# Fitting a minibinder to bacterial MsrA

The surface covered by this binder is a patchwork of loops and short helical stretches, where charged side chains lie beside exposed tyrosines and small nonpolar patches. It belongs to bacterial peptide methionine sulfoxide reductase MsrA, an enzyme that repairs oxidized methionine.

Target sequence: MAYDHCHRSRAPGRRSPRRARRARTAYFRGDGWPTQPTRGPARPEWRIDMNEQESGDPSAAAGQRPEVAVLAGGCFWGVEEILRVVPGVLDTDVGYTGGWHPNPTYDDTHESKSGHAEAIRVTFDPSVLSYEDLLERWFFKLHDPTTLNRQGNDVGTQYRSAIFPQTPEQRSAAERVKARVEASGKWKRPITTTIEPASTWHSAEGYHQDYLRKHPGGYSCHFMRE

The starting binder, with 91 residues and three helices: MSEYDRLLDEYDELAQELIALQEEYNRRHPDEDALRAKVKKQFNDDIGSLLNLFRGRAEYEGKSDDGLETPDGVRVMIKIIRKAIEEYRSQ

Backbone model:
Amino acid sequence: MAYDHCHRSRAPGRRSPRRARRARTAYFRGDGWPTQPTRGPARPEWRIDMNEQESGDPSAAAGQRPEVAVLAGGCFWGVEEILRVVPGVLDTDVGYTGGWHPNPTYDDTHESKSGHAEAIRVTFDPSVLSYEDLLERWFFKLHDPTTLNRQGNDVGTQYRSAIFPQTPEQRSAAERVKARVEASGKWKRPITTTIEPASTWHSAEGYHQDYLRKHPGGYSCHFMRE
Amino acid sequence: MSEYDRLLDEYDELAQELIALQEEYNRRHPDEDALRAKVKKQFNDDIGSLLNLFRGRAEYEGKSDDGLETPDGVRVMIKIIRKAIEEYRSQ
């Protein structure tokens, strides 16, 4: 275990009363998925028709495909718990990226032997949630973006604040949003979030996925700020 | 600059120092993790004790804010991280 307490979720007991994110489960269907467990919408049968356009996604009729964002804001358990229920988010995957180790494990990353950040890969519907809104209204508000290789009590390069743009448009948008957040005066210290080149994504092991949903009442150092 | 912000700057400097010491240890001892494991365990236990203390005090006093994001909270975090740094430096 590294320099963190977020991965040491406690058994029950008193904890900070931050509950607002759970109220936004209105997009859930009964199985814990949004209405689209894949990129496909509520009409999966006709979407599996192999004779559609090269996109292969019927919802592409709106002119947009699901978009992917890769973000790091400290312990990925807490980041995923918040982002999983954001309107427009279709899927989340926690993992490692931005480092040099070709096959990182959780232990490699926690021993500072991989260079990777703990990160989340968010698949979202850009007709519902824009990349800029994901960054400005959610990412920059769910963690402290003024720290250096730390989030809360989690210390290490794996806990850095970082954005990994997947396209030139995302890079430009990340630069604009970071500049707006800096200029807003909301944070009294400089924004230290790095904007790093996209690199290979490494999914974390399954027991890390949706961790705080599986272990409700666990401690998290992530919460939405005003 | 507020006292809270100044203390956070100090804590972040110490965090960079601890990270650097850990990286140097990894370089000198690529196949051995005993000191790092000891330091990480002690640090995590100390943070856990901090959380229990502040949360328990807030509950006893009937307060909803546990005080962790205050100058007093950061001062304890600074003490904890300095202890971890000293473990590396005493080798």

Everything said here about binding, structures and outcomes alike, comes from computed predictions and not from measurement. Each variant is built on and compared with the current lead, the best design so far.

## N44I

In binder helix 2, Asn44 hydrogen-bonds to the target's Asp4 backbone and lies against its Arg8. What does isoleucine do here? The variant is predicted to bind far worse, with no reliable placement on the target. A likely reason is that isoleucine's side chain cannot form hydrogen bonds.

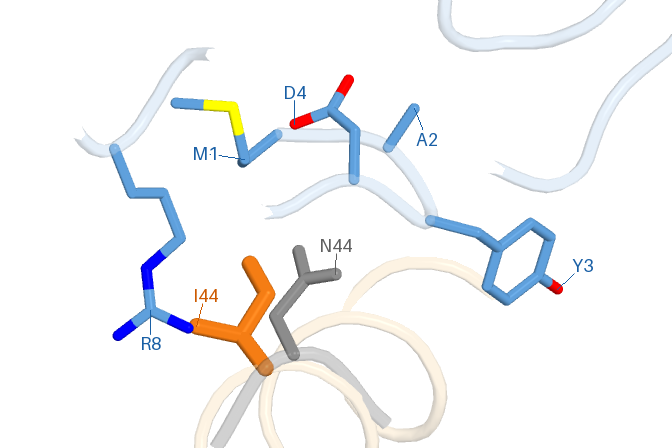
N44I laid onto the earlier pose near target Asp4 and Arg8, with the old side chain gray, the new one orange and target residues blue. Each close-up shows one of several predicted models, with close polar atoms joined by dashes; the discussion ignores those that don't recur across predictions.

## R36Q

Binder Arg36, also in helix 2, forms a salt bridge with target Glu111 but sits near the like-charged Lys113. How does neutral glutamine fare? Predicted binding is worse, and the pose becomes uncertain. Losing the attraction probably outweighs relieving the repulsion.

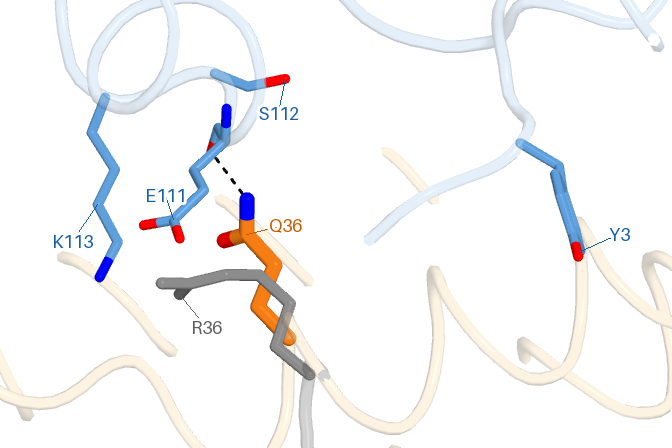
R36Q beside target Glu111 and Lys113.

## L18A

What if Leu18, which rests against target Tyr3 from binder helix 1, shrinks to alanine? This variant is predicted to bind far worse and finds no dependable pose. A methyl group may be too short to cover the ring.

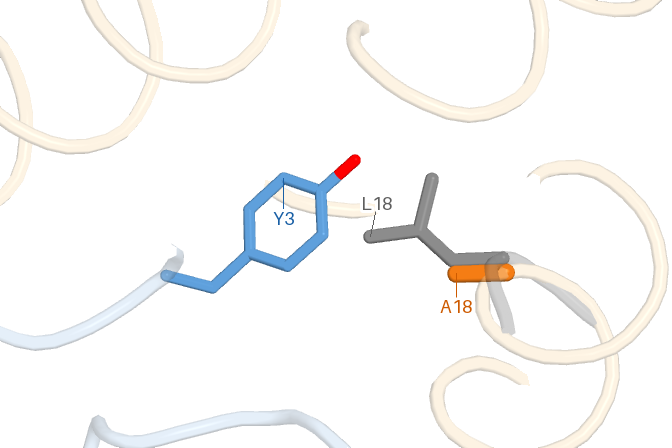
L18A laid onto the earlier pose, with target Tyr3.

## L8Q

Leu8 of binder helix 1 lies against target Arg189. How does a polar replacement compare? Glutamine is predicted to bind far worse, leaving the arrangement unresolved. Leucine may better suit the hydrocarbon stem of arginine.

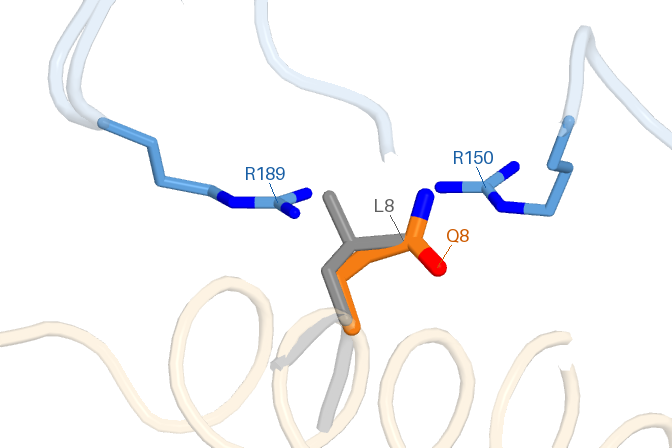
L8Q laid onto the earlier pose, with target Arg150 and Arg189.

## G67N

Gly67, in a binder loop, has no lasting target contact. What comes of giving it an amide side chain? The variant is predicted to bind better and becomes the current lead. In a shifted pose, Asn67 hydrogen-bonds to target Asn153 and binder Leu68 meets target Gly152. This loop anchor seems to outweigh two lost contacts, from binder Asp33 and Arg55 to target Lys113 and Tyr219 respectively.

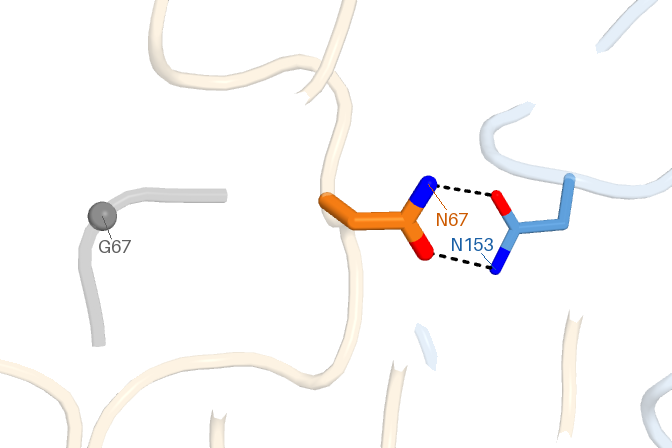
G67N with target Asn153, the old binder laid onto the new pose.

## P30E

Binder loop residue Pro30 only grazes target Lys113. What happens with glutamate? Predicted binding is far worse, with no trustworthy pose. So faint a contact hardly explains this, though proline may hold the turn between helices in shape.

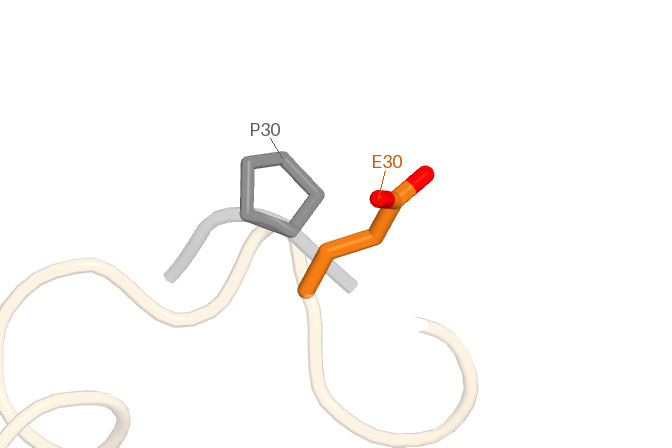
P30E laid onto the earlier pose, with no target residue near enough to draw.

## Y88W

In binder helix 3, Tyr88 now just brushes target Met1. How does a larger ring fare? The tryptophan variant is predicted to bind worse, and its placement is uncertain. The contacts offer no clear reason.

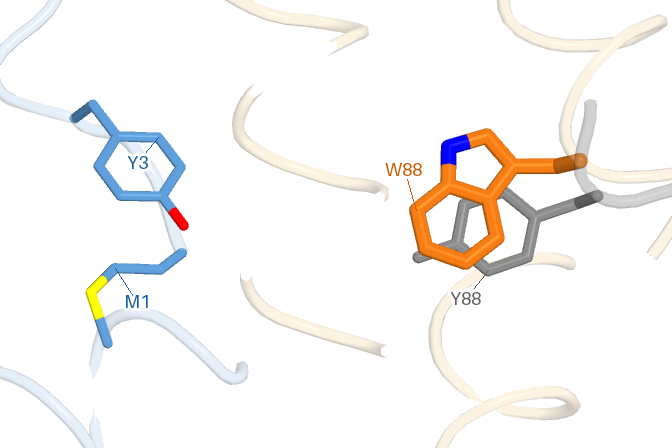
Y88W near target Met1 and Tyr3.

## E61P

What does proline do in place of Glu61, a binder loop residue without a stable target contact? It is predicted to bind better, giving a new current lead. The pose shifts, yet Pro61 makes no steady contact either. Any benefit is presumably indirect, perhaps through loop shape.

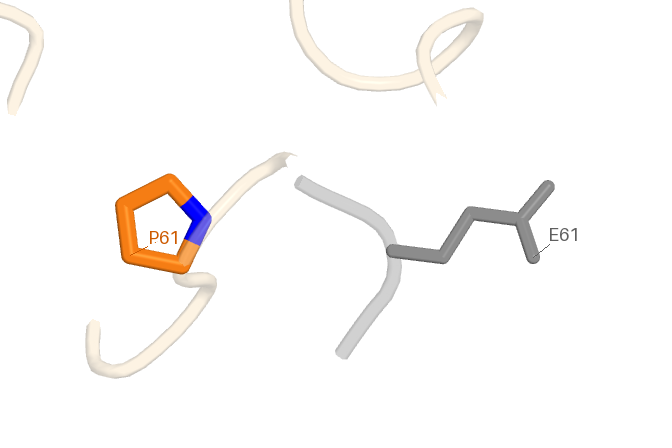
E61P, the old binder laid onto the new pose, with no target residue near enough to draw.

## E23G, L51F and E69M

Binder Glu23 (helix 1) skims target Ser112 and Thr157, Leu51 (helix 2) leans on target Tyr219, and Glu69 (loop) has no regular partner. What if all three change? The variant is predicted to bind far worse and cannot be placed reliably. Glycine may loosen the helix, or phenylalanine may crowd Tyr219, but the effects cannot be separated.

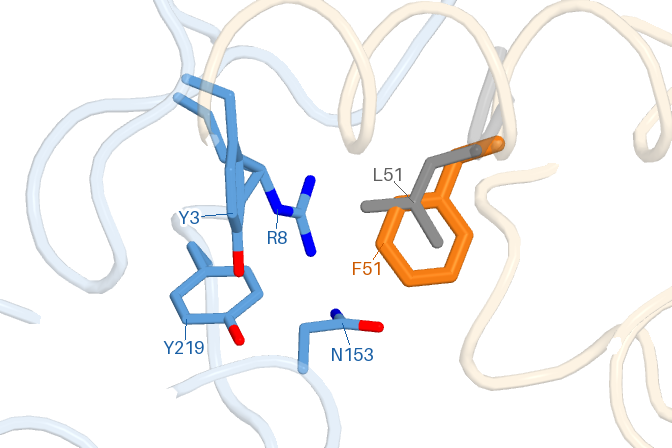
L51F laid onto the earlier pose, with target Asn153 and Tyr219.

## Y11F

Tyr11 in binder helix 1 sits against target Arg150 and Val155. What follows from removing its hydroxyl? Predicted binding is better, and the current lead takes on Phe11. The ring keeps both partners, while binder Arg36, Ser64 and Met77 gain contacts with target Glu111, Phe223 and Asn153 respectively. A wholly nonpolar ring may sit more comfortably beside valine.

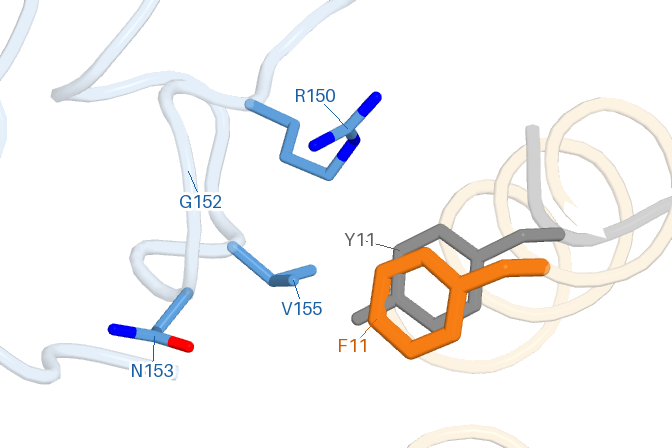
Y11F beside target Arg150 and Val155.

## E23Q, K63R and Y88W

Binder Glu23 still skims target Ser112 and Thr157, loop residue Lys63 rests on target Phe223, and Tyr88 grazes target Glu111. How do three conservative replacements add up? Together they are predicted to bind far worse. Gln23 settles against Ser112 and the other two keep their partners, but the pose shifts, parting binder Leu51 from target Tyr219 and binder Ser64 from target Cys221 and Phe223. Those losses may explain the result. Y88W is unfavorable alone in an earlier lead, but its share here is unknown.

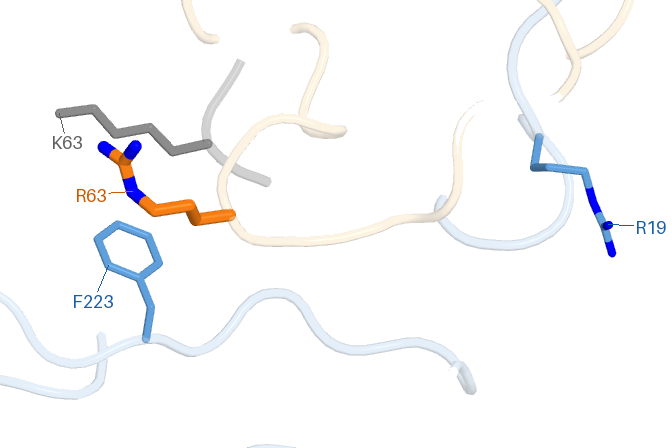
K63R near target Arg19 and Phe223.

## L68M

Binder loop residue Leu68 contacts target Arg150 and Gly152. What does the more flexible methionine bring? The variant is predicted to bind about equally well, so the current lead stays. In a shifted pose, Met68 keeps only Gly152, binder Glu23 gains target Ser112, and binder Asn26 loses target Lys113. These changes may roughly cancel.

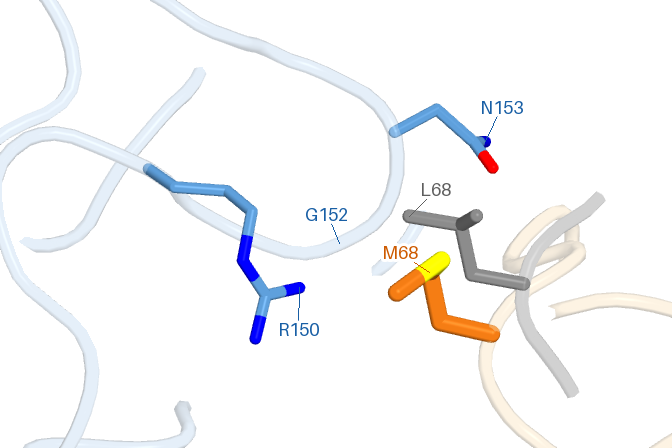
L68M beside target Arg150 and Gly152.

## Q22I

Gln22 in binder helix 1 lies against target Glu111. How does isoleucine compare? It is predicted to bind far worse. Ile22 has no steady partner, and the pose moves. Binder Leu8 gains target Arg189 and binder Arg36 forms a salt bridge with Glu111, but binder Phe11 leaves target Val155, and packing against target Lys113 is lost. A branched hydrocarbon probably suits this charged edge poorly.

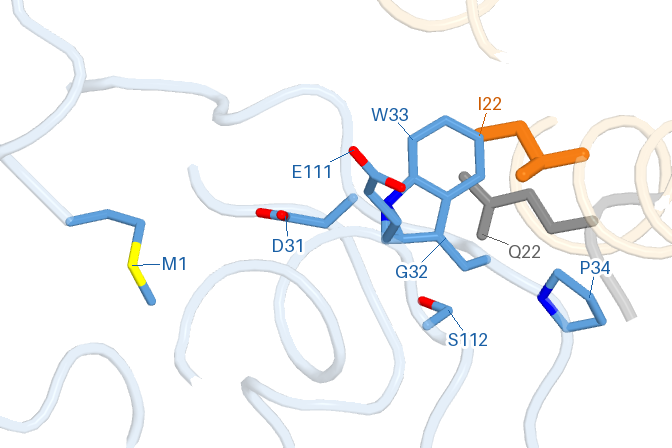
Q22I near target Trp33, Glu111 and Ser112.

## Y60R

What if Tyr60, a binder loop residue with no consistent target contact, becomes arginine? Predicted binding is far worse. Arg60 finds no partner either, while binder Asn26, Ser64 and Asp65 lose contacts with target Lys113, Phe223 and Asn153 respectively. Tyrosine may support the loop's binding shape from within.

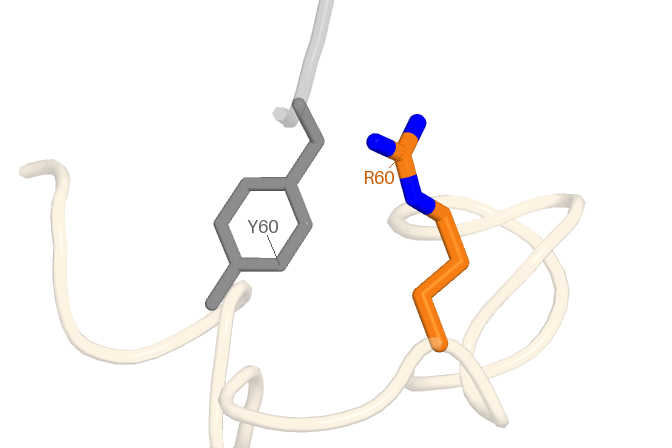
Y60R, the old binder laid onto the new pose, with no target residue near enough to draw.

## K63L

Binder Lys63 rests on target Phe223. What does leucine make of that aromatic neighbor? The variant is predicted to bind far worse. The pose shifts and Leu63 meets target Tyr27 instead, while binder Ser64 loses target Cys221 and Phe223, and binder Asp65 loses its backbone pairing with target Ser220. The nonpolar replacement appears to draw the loop out of position.

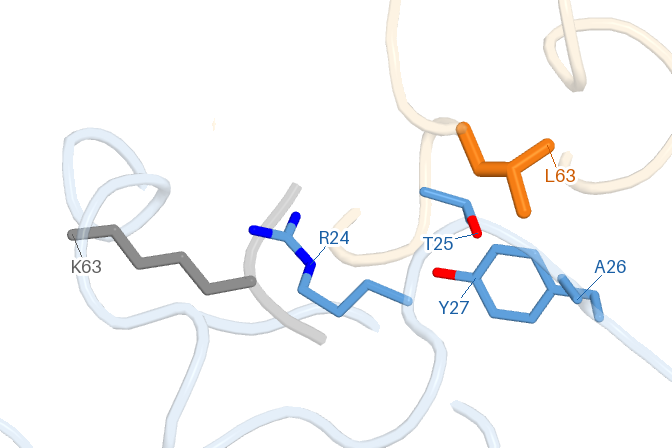
K63L near target Arg24 and Tyr27, the old binder laid onto the new pose.

## A15W

Ala15 in binder helix 1 nestles against target Val155. What happens with a much larger side chain? Tryptophan is predicted to bind far worse, and no convincing pose emerges. There is probably no room for its rings.

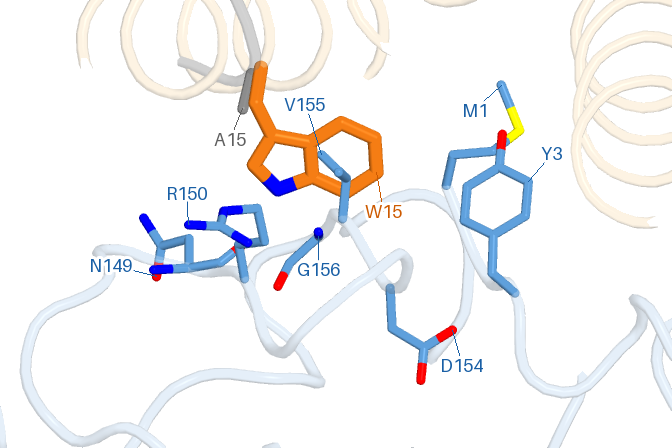
A15W laid onto the earlier pose, with target Asn149, Arg150 and Val155.

## N44G

In the current lead, binder Asn44 lies against target Tyr3. How does glycine fare? Predicted binding is far worse, with the pose unresolved. Glycine removes the side chain and may weaken helix 2. Since isoleucine also fares poorly, the position seems to favor a compact polar group.

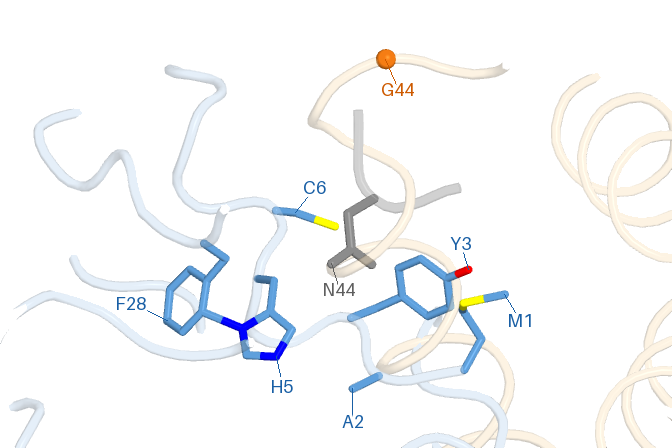
N44G laid onto the earlier pose, with target Tyr3 and His5.

## L51I, P61E and E69Q

Binder Leu51 leans on target Tyr219, Pro61 has no steady partner, and Glu69 brushes target Phe223. What comes of changing all three, returning position 61 to glutamate? The variant is predicted to bind better and becomes the current lead. Contacts at these positions stay the same, while binder Arg55 gains a hydrogen bond to the target's Gly217 backbone and binder Lys63 leaves Phe223. The new bond may help, but no single replacement can take the credit.

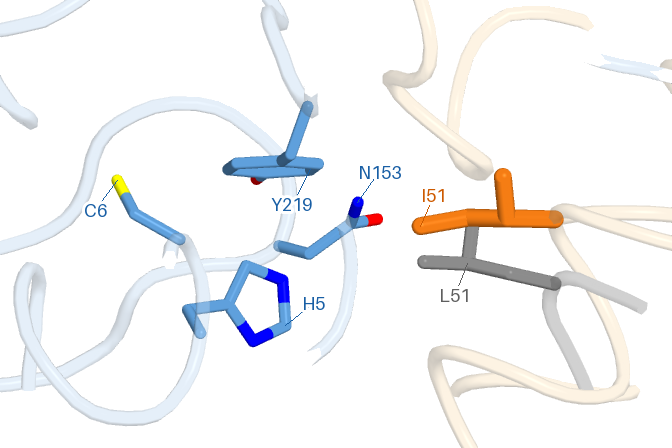
L51I beside target His5, Asn153 and Tyr219.

## The best design: Y11F, L51I, G67N and E69Q

This last variant is the best overall and is predicted to bind far better than the start, with a confidently modelled interface.

Its sequence: MSEYDRLLDEFDELAQELIALQEEYNRRHPDEDALRAKVKKQFNDDIGSLINLFRGRAEYEGKSDDNLQTPDGVRVMIKIIRKAIEEYRSQ

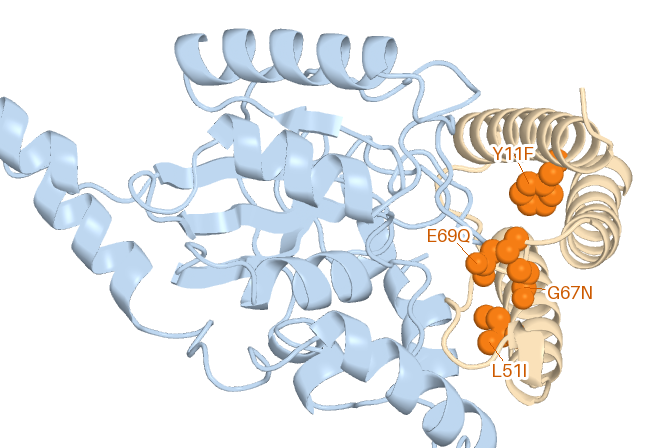
The final complex, with the target pale blue, the binder pale orange and side chains that differ from the start as orange spheres.

## What MsrA wants from a binder

On binder helix 1, the predictions favor a close nonpolar fit around target Val155: a plain ring at 11, a small residue at 15, and Ile19 alongside. Binder Asp9 and Asp12, never varied, pair with target arginines. Near target Glu111, the binder does better with polar Gln22 and positive Arg36. Helix 2 also favors Asn44, and carries leucine or isoleucine at 51 against target Tyr219.

The binder loop supplies another anchor, with an amide at 67 for target Asn153, leucine or methionine at 68 for target Gly152, and Ser64 and Asp65 along the target stretch from Tyr219 to Phe223.

The predictions argue against bulk at binder position 15, isoleucine at 22 or 44, glycine at 44, leucine at 63 and tryptophan at 88. They also favor keeping binder Leu8, Leu18, Pro30 and Tyr60, whose replacements cost predicted binding even though none makes a steady target contact in the final complex.